Sequence changes in a nanobody designed against tRNA pseudouridine synthase A

The target is tRNA pseudouridine synthase A from Actinomycetota.

Target sequence: MIRLRVYLAYDGSGFHGWACQMDARSVQSEIENTIGALIHQLDLPTIVAGRTDAGVHARAQVFHFDIARNHPQMNKLTAERINKALPGDIRIHKIEEAPYGFDARFSALWREYTYTICDDPTGPTPLHRHEVFAWPVSLDIDKLNEASQCLIGVHDFFAFCKEKPKTTTIREVQRLEWHRNKDNYVVMTIRADAFCYSMVRSIVGALLPIGDGRRPVTWTQHLLSQESKISHIQTMQAFPLVLERVGYPPDKELFARQSETRARRG

Starting nanobody sequence: ELQLVESGGGLVQAGGSLTVSCAASGFTISRYPTGWSRQAPGKERELVAYIFTSGATDYEDTVKGRFTISRDNAKNTLYLQMNSLKPEDTAMYYCARNGNSDGRYVYWGQGTQVTVSG

Computed backbone of the complex, before any changes:
């Protein structure tokens, strides 16, 4: 058996998320069904670095699957051949033999997302309407960045998890910052070791009232101290959220990282 | 309930043509790769032709140029047009849907027999 590592992008608007579901279009099912049919294989379980929610996009998602080294259809496993068979809203960037010890989920050091908002009262250009959230009030970048500081580091993000996971809600946020891009949109970038369900969208929902002046910059620290879920946090819409990149250690450290991650998660 | 019902098989002379069809219910055929497999006596089931969600097609080398897969999304029906039939094409032909998800990898119909004489 060899492991194939796959890099891809997708427009999430037509999907009920990454994970396979009964009678719903998912990125995982499109990939597994398409590649499985192409190589004449009855099953093709895949492991992904980050399961994206319904409507969330990916610029650089990573998954892997295992295949027999002498598989008769191995020559069909190219980005060109797979992309010809895939629908237009998924694109394979690269497929390659993974180094020893690689696991797309458990070898990852971090996942990085952006969330993009237009705070111009006239809204974003219609060409960006599927990727940029219209916010009716000007946002103060300095206040957003100030309020974000307390979220950086290792914390219990229970208040920001929409559903209780089977495991811990403790996460390490490594980067959380706000800036204006070349179109003058407000962009949040967040990087963490992992995220719980709807965590990024809940963090955005907690910070936006601070950015528009309705809440003090200390509000975020208050939310972190809560032992029970609070209905004060709006989970923002999915379409402005993009998985930008997944980070992995050097090849020689992949196996050790995988073991470390499995011990922490379960 | 998900069902795949094949029809249109029969006896045909070598060099002849035949169309088999597959009526699908319980799912929308355009949302999954769907296709045809066949099993000859004493042999394993082999893929013949597939049509992907994109509309792209793939064929086993021994049938390229002779067989054409298509679908009618309004009737939720898959077709295989088989031309220039050979005795080697004699097999039970099965309609199939790929579905690699928790506990559901492939769905098959009951099959329709194609026998090529001569």
């Amino acid at each position: 058996m060899i492991r194939l590592r796959v890099y891809l992008a997708y427009d999430g608007s037509g999907f009920h998320g990454w994970a396979c579901q009964m009678d719903a279009r998912s990125v995982q099912s499109e990939i597994e069904n398409t590649i499985g049919a192409l190589i004449h294989q009855l099953d093709l379980p895949t492991i992904v670095a980050g399961r994206t929610d319904a409507g969330v996009h990916a610029r650089a998602q990573v998954f892997h699957f295992d295949i027999a080294r002498n598989h008769p259809q191995m020559n069909k496993l190219t980005a060109e051949r797979i992309n010809k068979a895939l629908p237009g809203d998924i694109r394979i960037h690269k497929i390659e033999e993974a180094p020893y010890g690689f696991d797309a989920r458990f070898s990852a050091l971090w996942r990085e997302y952006t969330y993009t908002i237009c705070d111009d009262p006239t809204g974003p250009t219609p060409l960006h309407r599927h990727e940029v959230f219209a916010w009716p009030v000007s946002l103060d970048i300095d206040k957003l960045n100030e309020a974000s500081q307390c979220l950086i580091g290792v914390h219990d993000f229970f208040a920001f998890c929409k559903e209780k996971p089977k495991t811990t809600t403790i996460r390490e946020v490594q980067r959380l910052e706000w800036h204006r891009n070349k179109d003058n949109y407000v962009v949040m970038t967040i990087r963490a070791d992992a995220f719980c369900y709807s965590m990024v969208r809940s963090i955005v929902g907690a910070l936006l009232p601070i950015g528009d002046g309705r809440r003090p910059v200390t509000w975020t620290q208050h939310l972190l101290s809560q032992e029970s879920k609070i209905s004060h946090i709006q989970t923002m819409q999915a379409f402005p959220l993009v998985l930008e990149r997944v980070g992995y250690p050097p090849d020689k450290e992949l196996f050790a990282r995988q073991s470390e991650t499995r011990a922490r998660r379960g | 309930e998900l069902q795949l019902v094949e029809s249109g098989g029969g006896l045909v002379q070598a060099g002849g043509s035949l169309t088999v069809s597959c009526a699908a219910s319980g799912f929308t055929i355009s949302r999954y790769p769907t296709g045809w497999s066949r099993q000859a006596p004493g042999k394993e089931r082999e893929l013949v032709a597939y049509i992907f969600t994109s509309g792209a097609t793939d064929y086993e080398d021994t049938v390229k140029g002779r067989f054409t897969i298509s679908r009618d999304n309004a009737k939720n029906t898959l077709y295989l047009q088989m031309n220039s039939l050979k005795p080697e094409d004699t097999a039970m032909y099965y309609c199939a849907r790929n579905g690699n998800s928790d506990g559901r990898y492939v769905y098959w119909g009951q099959g329709t027999q194609v026998t090529v004489s001569g």

All structures and binding outcomes described here are computational predictions, not laboratory measurements.

1. The starting nanobody is the first parent sequence, and it receives Ser54Gly/Asn100Asp. In CDR2, Ser54 hydrogen-bonds to the backbone of target Lys84 and Ala85, while Asn100 in CDR3 only grazes target Cys20 and Asn33. The pair is predicted to impair binding severely and is dropped. The variant cannot be placed reliably on the target. Loss of the serine hydroxyl is a plausible cause, although the new negative charge may also contribute.

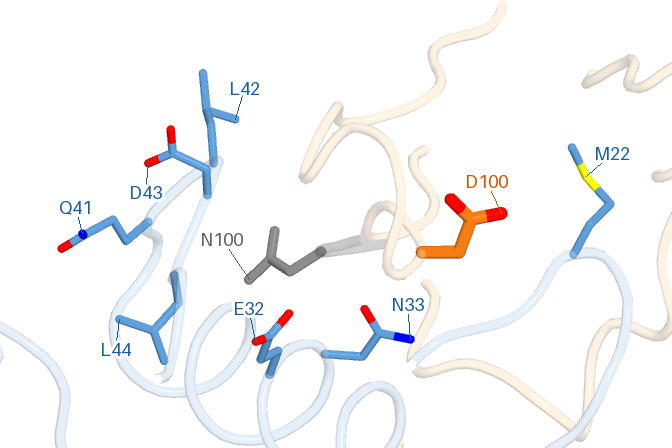
Asn100Asp is overlaid on the parent's pose, with the old side chain in gray, the new one in orange, and target residues including Met22, Glu32 and Asn33 in blue. Here and below, any dashes link polar atoms that lie close in one sampled model; only those that persist from model to model count as bonds in the text.

2. Ala56Ser adds a hydroxyl to a CDR2 residue that rests against target Lys84. The calculation favors the change, and it joins the parent sequence. Ser56 keeps the packing and adds a hydrogen bond to the Lys84 backbone, while the backbone of binder Thr57 gains one to target Arg81. Serine probably suits this spot because it reaches a polar partner with little extra bulk.

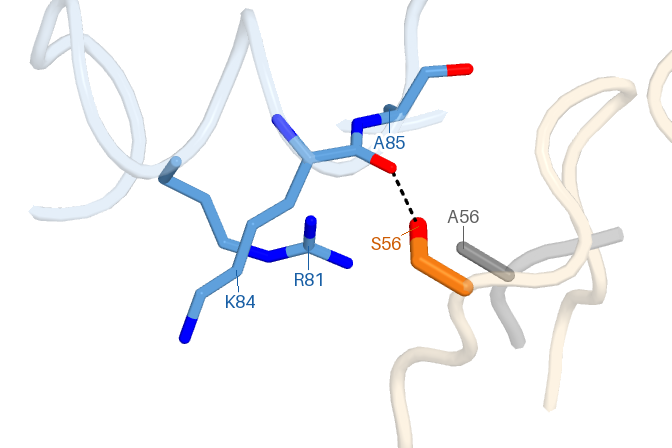
Ala56Ser is shown with target Arg81, Lys84 and Ala85.

3. Pro33Asn/Tyr105Pro alters two binder loops. Pro33 in CDR1 lies against target Asn33, and Tyr105 in CDR3 against target Asp43. This combination is strongly disfavored by the calculation, so the parent sequence stands. No dependable bound structure emerges. Proline restricts the backbone, so removing one and introducing another could reshape either loop, but the two effects cannot be separated.

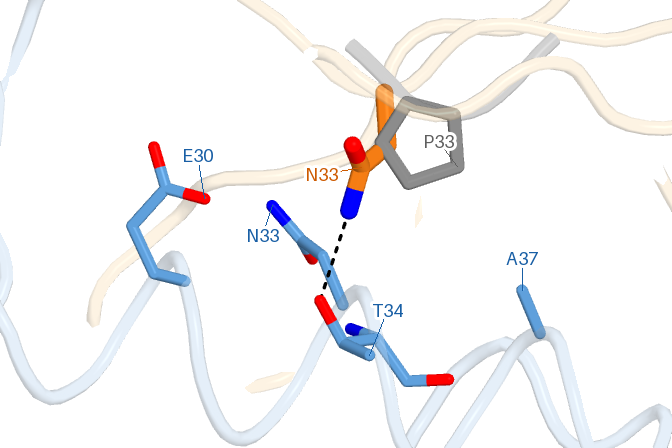
The binder's Pro33Asn change appears beside target Glu30, Asn33, Thr34 and Ala37.

4. Thr53Val replaces a hydroxyl with a methyl group in CDR2, where the threonine has only marginal contact with target Glu30, Ala85 and Pro87. It is predicted to improve binding and is carried forward. Val53 now packs against Pro87, whose nonpolar ring likely prefers a hydrocarbon neighbor. Nearby, binder Ser54 gains a main-chain hydrogen bond with the backbone of target Ala85, and binder Asp58 gains a salt bridge to target Arg81, suggesting that the whole loop sits better.

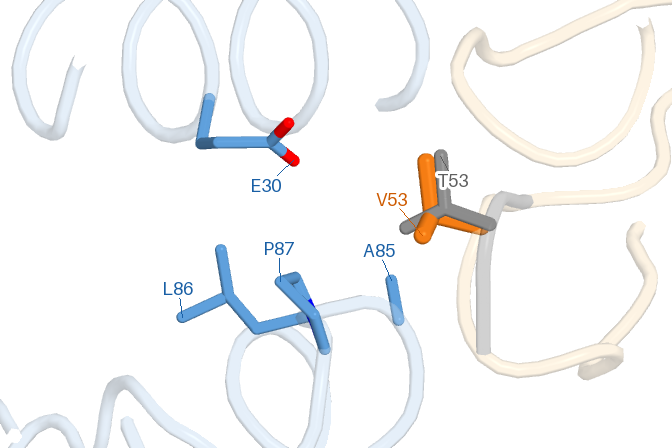
Thr53Val is shown with target Glu30, Ala85, Leu86 and Pro87.

5. This trial combines Tyr32Ser/Ser56Met. Tyr32 in CDR1 just brushes target Asn33, whereas Ser56 packs against target Lys84 and hydrogen-bonds to its backbone and to target Arg81. Together the changes are predicted to impair binding greatly, and neither is kept. The variant's placement is too uncertain to read contacts from. Methionine cannot replace the serine's hydrogen bonds and may be too large, though the tyrosine ring could also matter as a support for the binder's loops.

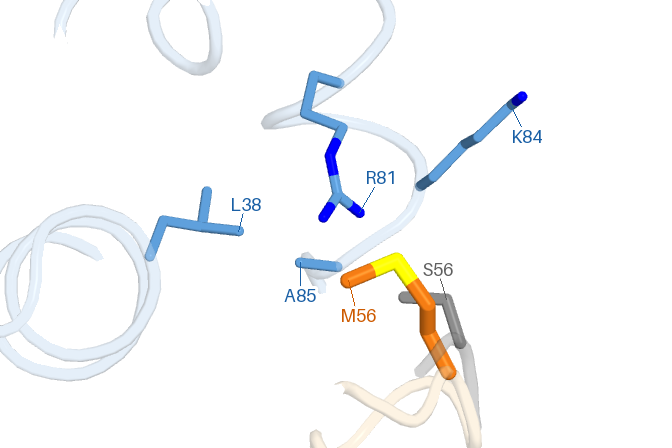
Ser56Met is drawn among target Leu38, Arg81, Lys84 and Ala85.

6. In Phe52Tyr/Asn100Met, a hydroxyl is added to the CDR2 ring that sits against target Ala37, Leu38 and Ala85, and methionine replaces the CDR3 asparagine that skims target Cys20 and Asn33. The calculation heavily disfavors the pair, leaving the parent sequence unchanged. There is no trustworthy model of the complex. Burying a hydroxyl among nonpolar side chains could be costly, but the methionine may share responsibility.

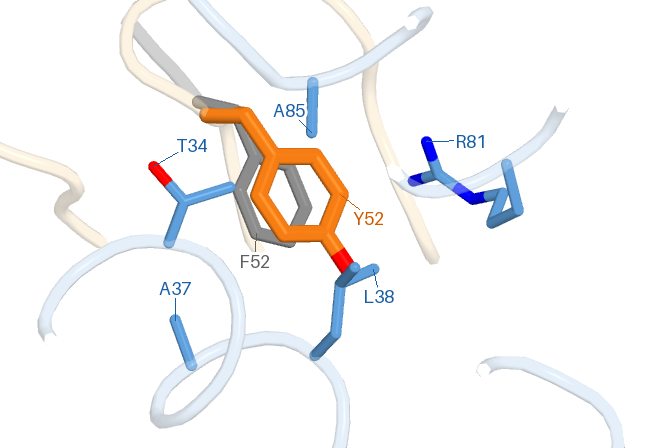
Phe52Tyr is overlaid on the parent's pose near target Thr34, Ala37, Leu38, Arg81 and Ala85.

7. Phe52Val/Asn98Ser shortens two binder side chains. Phe52 covers target Ala37, Leu38 and Ala85, while Asn98 in CDR3 touches Ala37 and hydrogen-bonds to the backbone of target Asn33. Binding is predicted to be sharply impaired, and the variant is set aside. No convincing binding geometry is found. The smaller residues may leave gaps around target Ala37, although this trial alone cannot say which matters more.

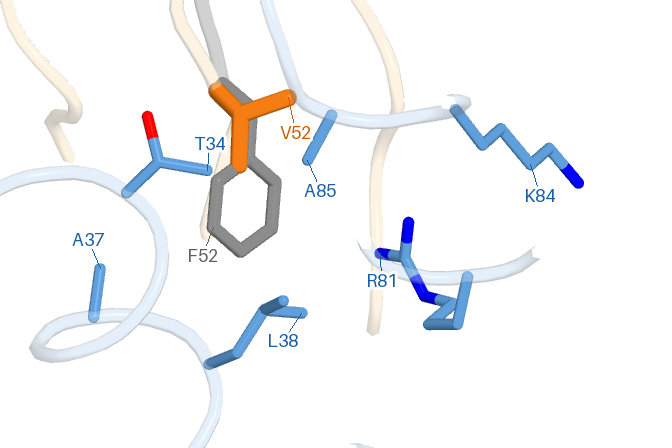
Phe52Val is shown with target residues including Ala37, Leu38, Lys84 and Ala85.

8. Both changes in Asn98Ile/Tyr105Gly fall in CDR3. Asn98 bonds to the backbone of target Asn33 and contacts target Ala37, and Tyr105 leans on target Leu42 and Asp43. The pair is favored by the calculation and enters the parent sequence. Ile98 packs against Asn33, Ala37 and Leu42, while Gly105 hardly reaches Leu42. The binder's framework Leu47 picks up Ala37 and Leu42, and its Ser101 forms a hydrogen bond with target Asp23, backbone to backbone. In exchange, binder Pro33 and Tyr50 lose their packing with Ala37, and Ser54 loses its main-chain bond to target Ala85. Better hydrophobic packing around Leu42 may outweigh these losses, but the result belongs to both changes together.

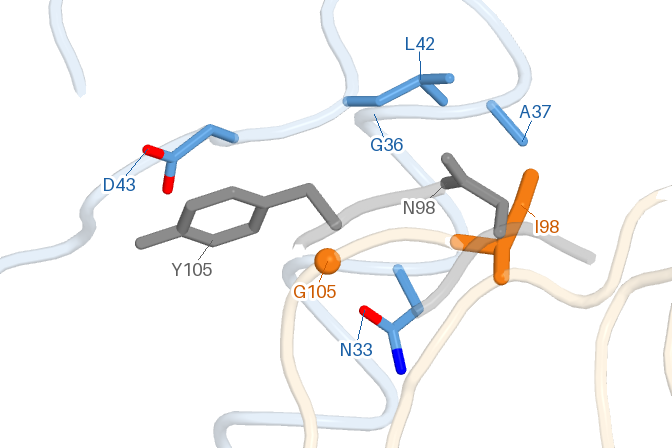
Asn98Ile/Tyr105Gly is shown with target Asn33, Gly36, Ala37, Leu42 and Asp43.

9. Pro33Val exchanges the CDR1 proline, which lies against target Asn33, for a branched nonpolar residue. The change is predicted to improve binding, so the parent sequence takes it up. Val33 makes only glancing contact with target Asn33, Thr34 and Ala37, and binder Ile98 loses its packing with Ala37. The contacts do not explain the gain.

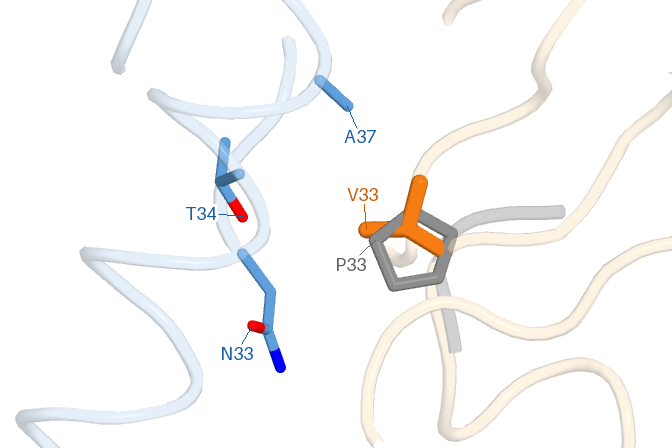
The binder's Pro33Val change is drawn beside target Asn33, Thr34 and Ala37.

10. Ser56Gly removes the CDR2 side chain that packs against target Lys84 and hydrogen-bonds to its backbone. The calculation disfavors this, and serine stays. Gly56 lacks the hydrogen bond and scarcely meets Lys84. As in the comparison with alanine, the hydroxyl appears useful, and glycine may also loosen the loop.

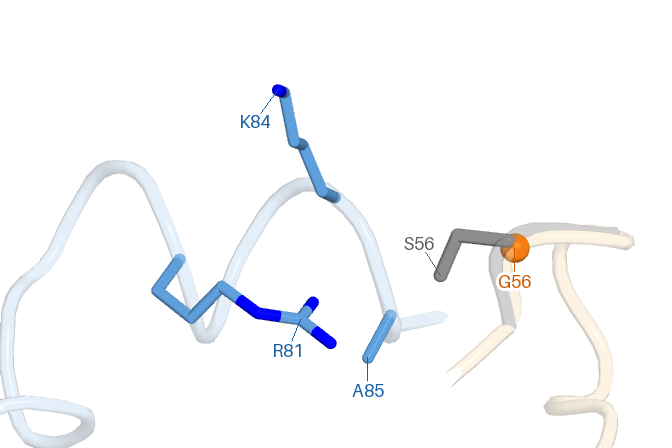
Ser56Gly appears with target Arg81, Lys84 and Ala85.

11. Phe52Val is now made alone, replacing the CDR2 ring that contacts target Thr34, Ala37, Leu38 and Ala85. It is predicted to impair binding drastically, and phenylalanine is retained. No reliable complex is obtained, so this change is damaging even without Asn98Ser. Valine is probably too short to span a patch formed by two helical stretches of the target.

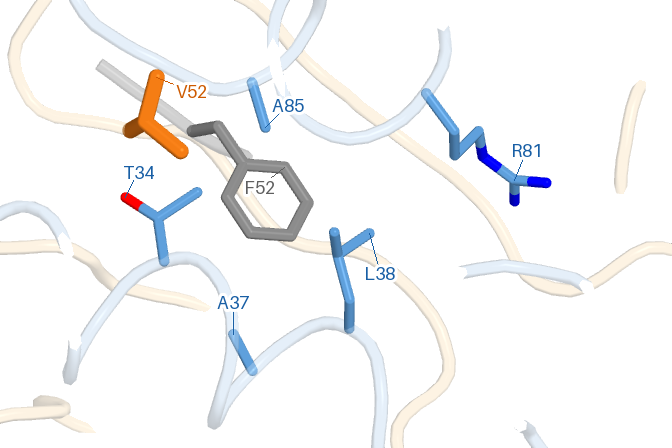
Phe52Val is drawn among target Thr34, Ala37, Leu38, Arg81 and Ala85.

12. Arg31Tyr/Ser54Asp removes a positive charge from CDR1 and adds a negative one to CDR2. Arg31 lies against target Arg25 despite their like charges, and Ser54 nestles against target Ala85, hydrogen-bonding to the backbone there and at Lys84. The variant is strongly disfavored by the calculation and is discarded. Its position on the target is unresolved. Unlike serine, a charged aspartate side chain cannot donate a hydrogen bond to a backbone carbonyl, which may outweigh any relief of repulsion. The effect of Arg31Tyr alone is unknown.

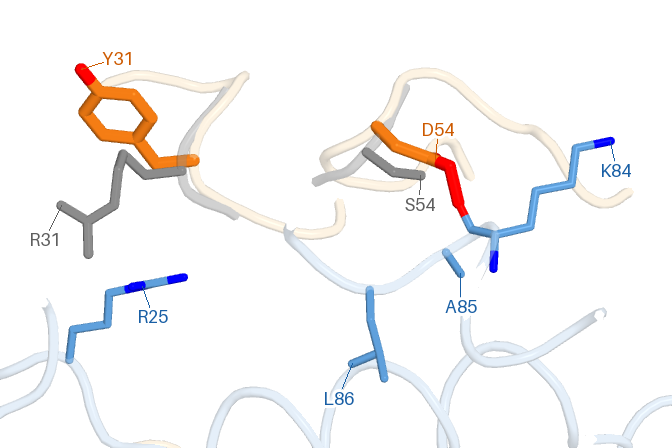
Arg31Tyr/Ser54Asp is shown with target Arg25, Lys84, Ala85 and Leu86.

13. Ser56Arg puts a long, positive side chain where the CDR2 serine touches target Lys84 and bonds to its backbone. The change is predicted to impair binding and is not adopted. Arg56 still packs against Lys84, but the hydrogen bond is gone, as is the one from the backbone of binder Thr57 to target Arg81. These losses likely explain the result, perhaps along with repulsion from the two basic target residues.

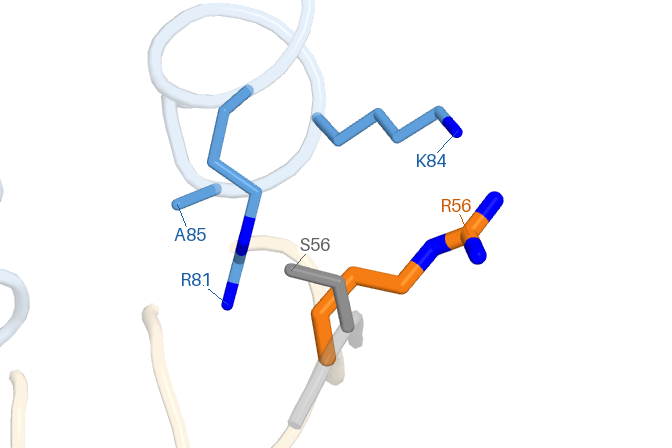
Ser56Arg is drawn beside target Arg81, Lys84 and Ala85.

14. With Phe52His, a smaller, more polar ring replaces the one lying on target Thr34, Ala37, Leu38 and Ala85. The calculation disfavors it, and the parent sequence is kept. His52 holds the other contacts but loses Thr34. Binder Ser56 trades its bond to the target Lys84 backbone for one to target Arg81, and binder Ile98 regains Ala37. Histidine costs less than valine does, suggesting that a flat ring preserves part of the fit while a larger, nonpolar one fits better.

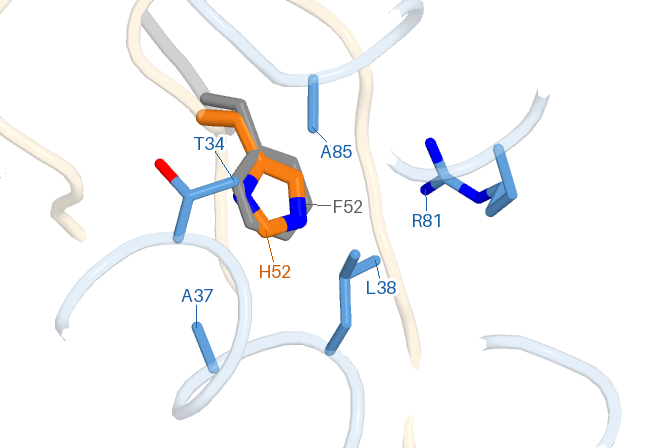
Phe52His appears among target Thr34, Ala37, Leu38, Arg81 and Ala85.

15. Ile98Ser places a small polar residue in CDR3, where isoleucine packs against target Asn33 and Leu42. Binding is predicted to be impaired, so isoleucine remains. Ser98 touches and hydrogen-bonds to Asn33 but no longer reaches Leu42. The backbone bond from binder Ser101 to target Asp23 disappears, along with the salt bridge from binder Arg104 to target Glu32. Nonpolar bulk here seems to position the rest of CDR3 in a way that a new hydrogen bond does not.

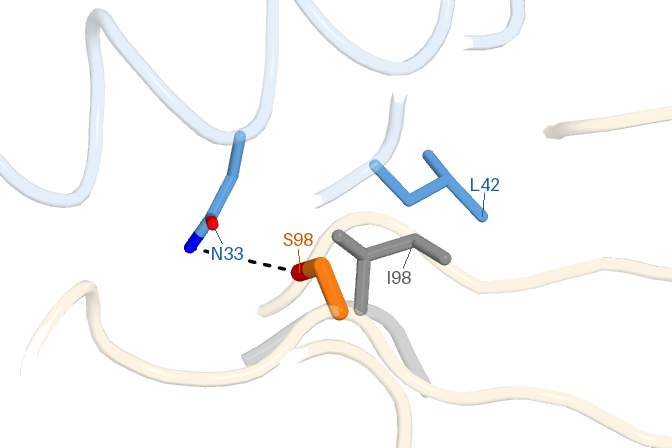
Ile98Ser is shown with target Asn33 and Leu42.

The best design of the series carries Pro33Val/Thr53Val/Ala56Ser/Asn98Ile/Tyr105Gly. It is predicted to bind far better than the starting nanobody, and its interface is modelled with confidence.

Final nanobody sequence: ELQLVESGGGLVQAGGSLTVSCAASGFTISRYVTGWSRQAPGKERELVAYIFVSGSTDYEDTVKGRFTISRDNAKNTLYLQMNSLKPEDTAMYYCARIGNSDGRGVYWGQGTQVTVSG

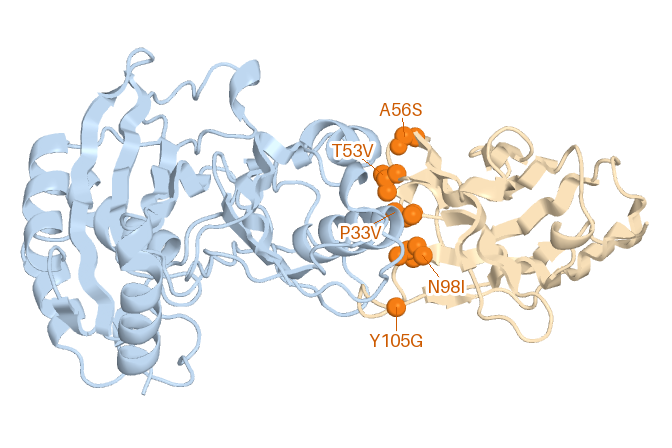
The whole final complex is shown with the target in pale blue, the binder in pale orange, and the side chains that differ from the start as orange spheres.

Against this target, the predictions favor a CDR2 that pairs nonpolar packing with small hydrogen-bonding side chains. Binder position 52 does best with phenylalanine, covering target Thr34, Ala37, Leu38 and Ala85, and position 53 with valine against target Pro87. Serines at 54 and 56 engage the target backbone around Lys84 and Ala85, while the binder's acidic Asp58 pairs with target Lys76 and Arg81.

The predictions also favor hydrophobic cover for target Leu42, supplied by binder Leu47, Ile98 and Val106. Further along CDR3, the backbones of Ser101 and Gly103 bond to target Asp23 and Asn33, and Arg104 offers a positive charge to target Glu32. Valine is preferred to proline at binder position 33 for reasons that remain unclear, and Gly105 is supported only in combination with Ile98.

The calculations argue against a smaller or more polar residue at binder position 52, glycine or arginine at 56, and serine at 98. Replacing Ser54 also looks risky, although that evidence comes only from paired changes.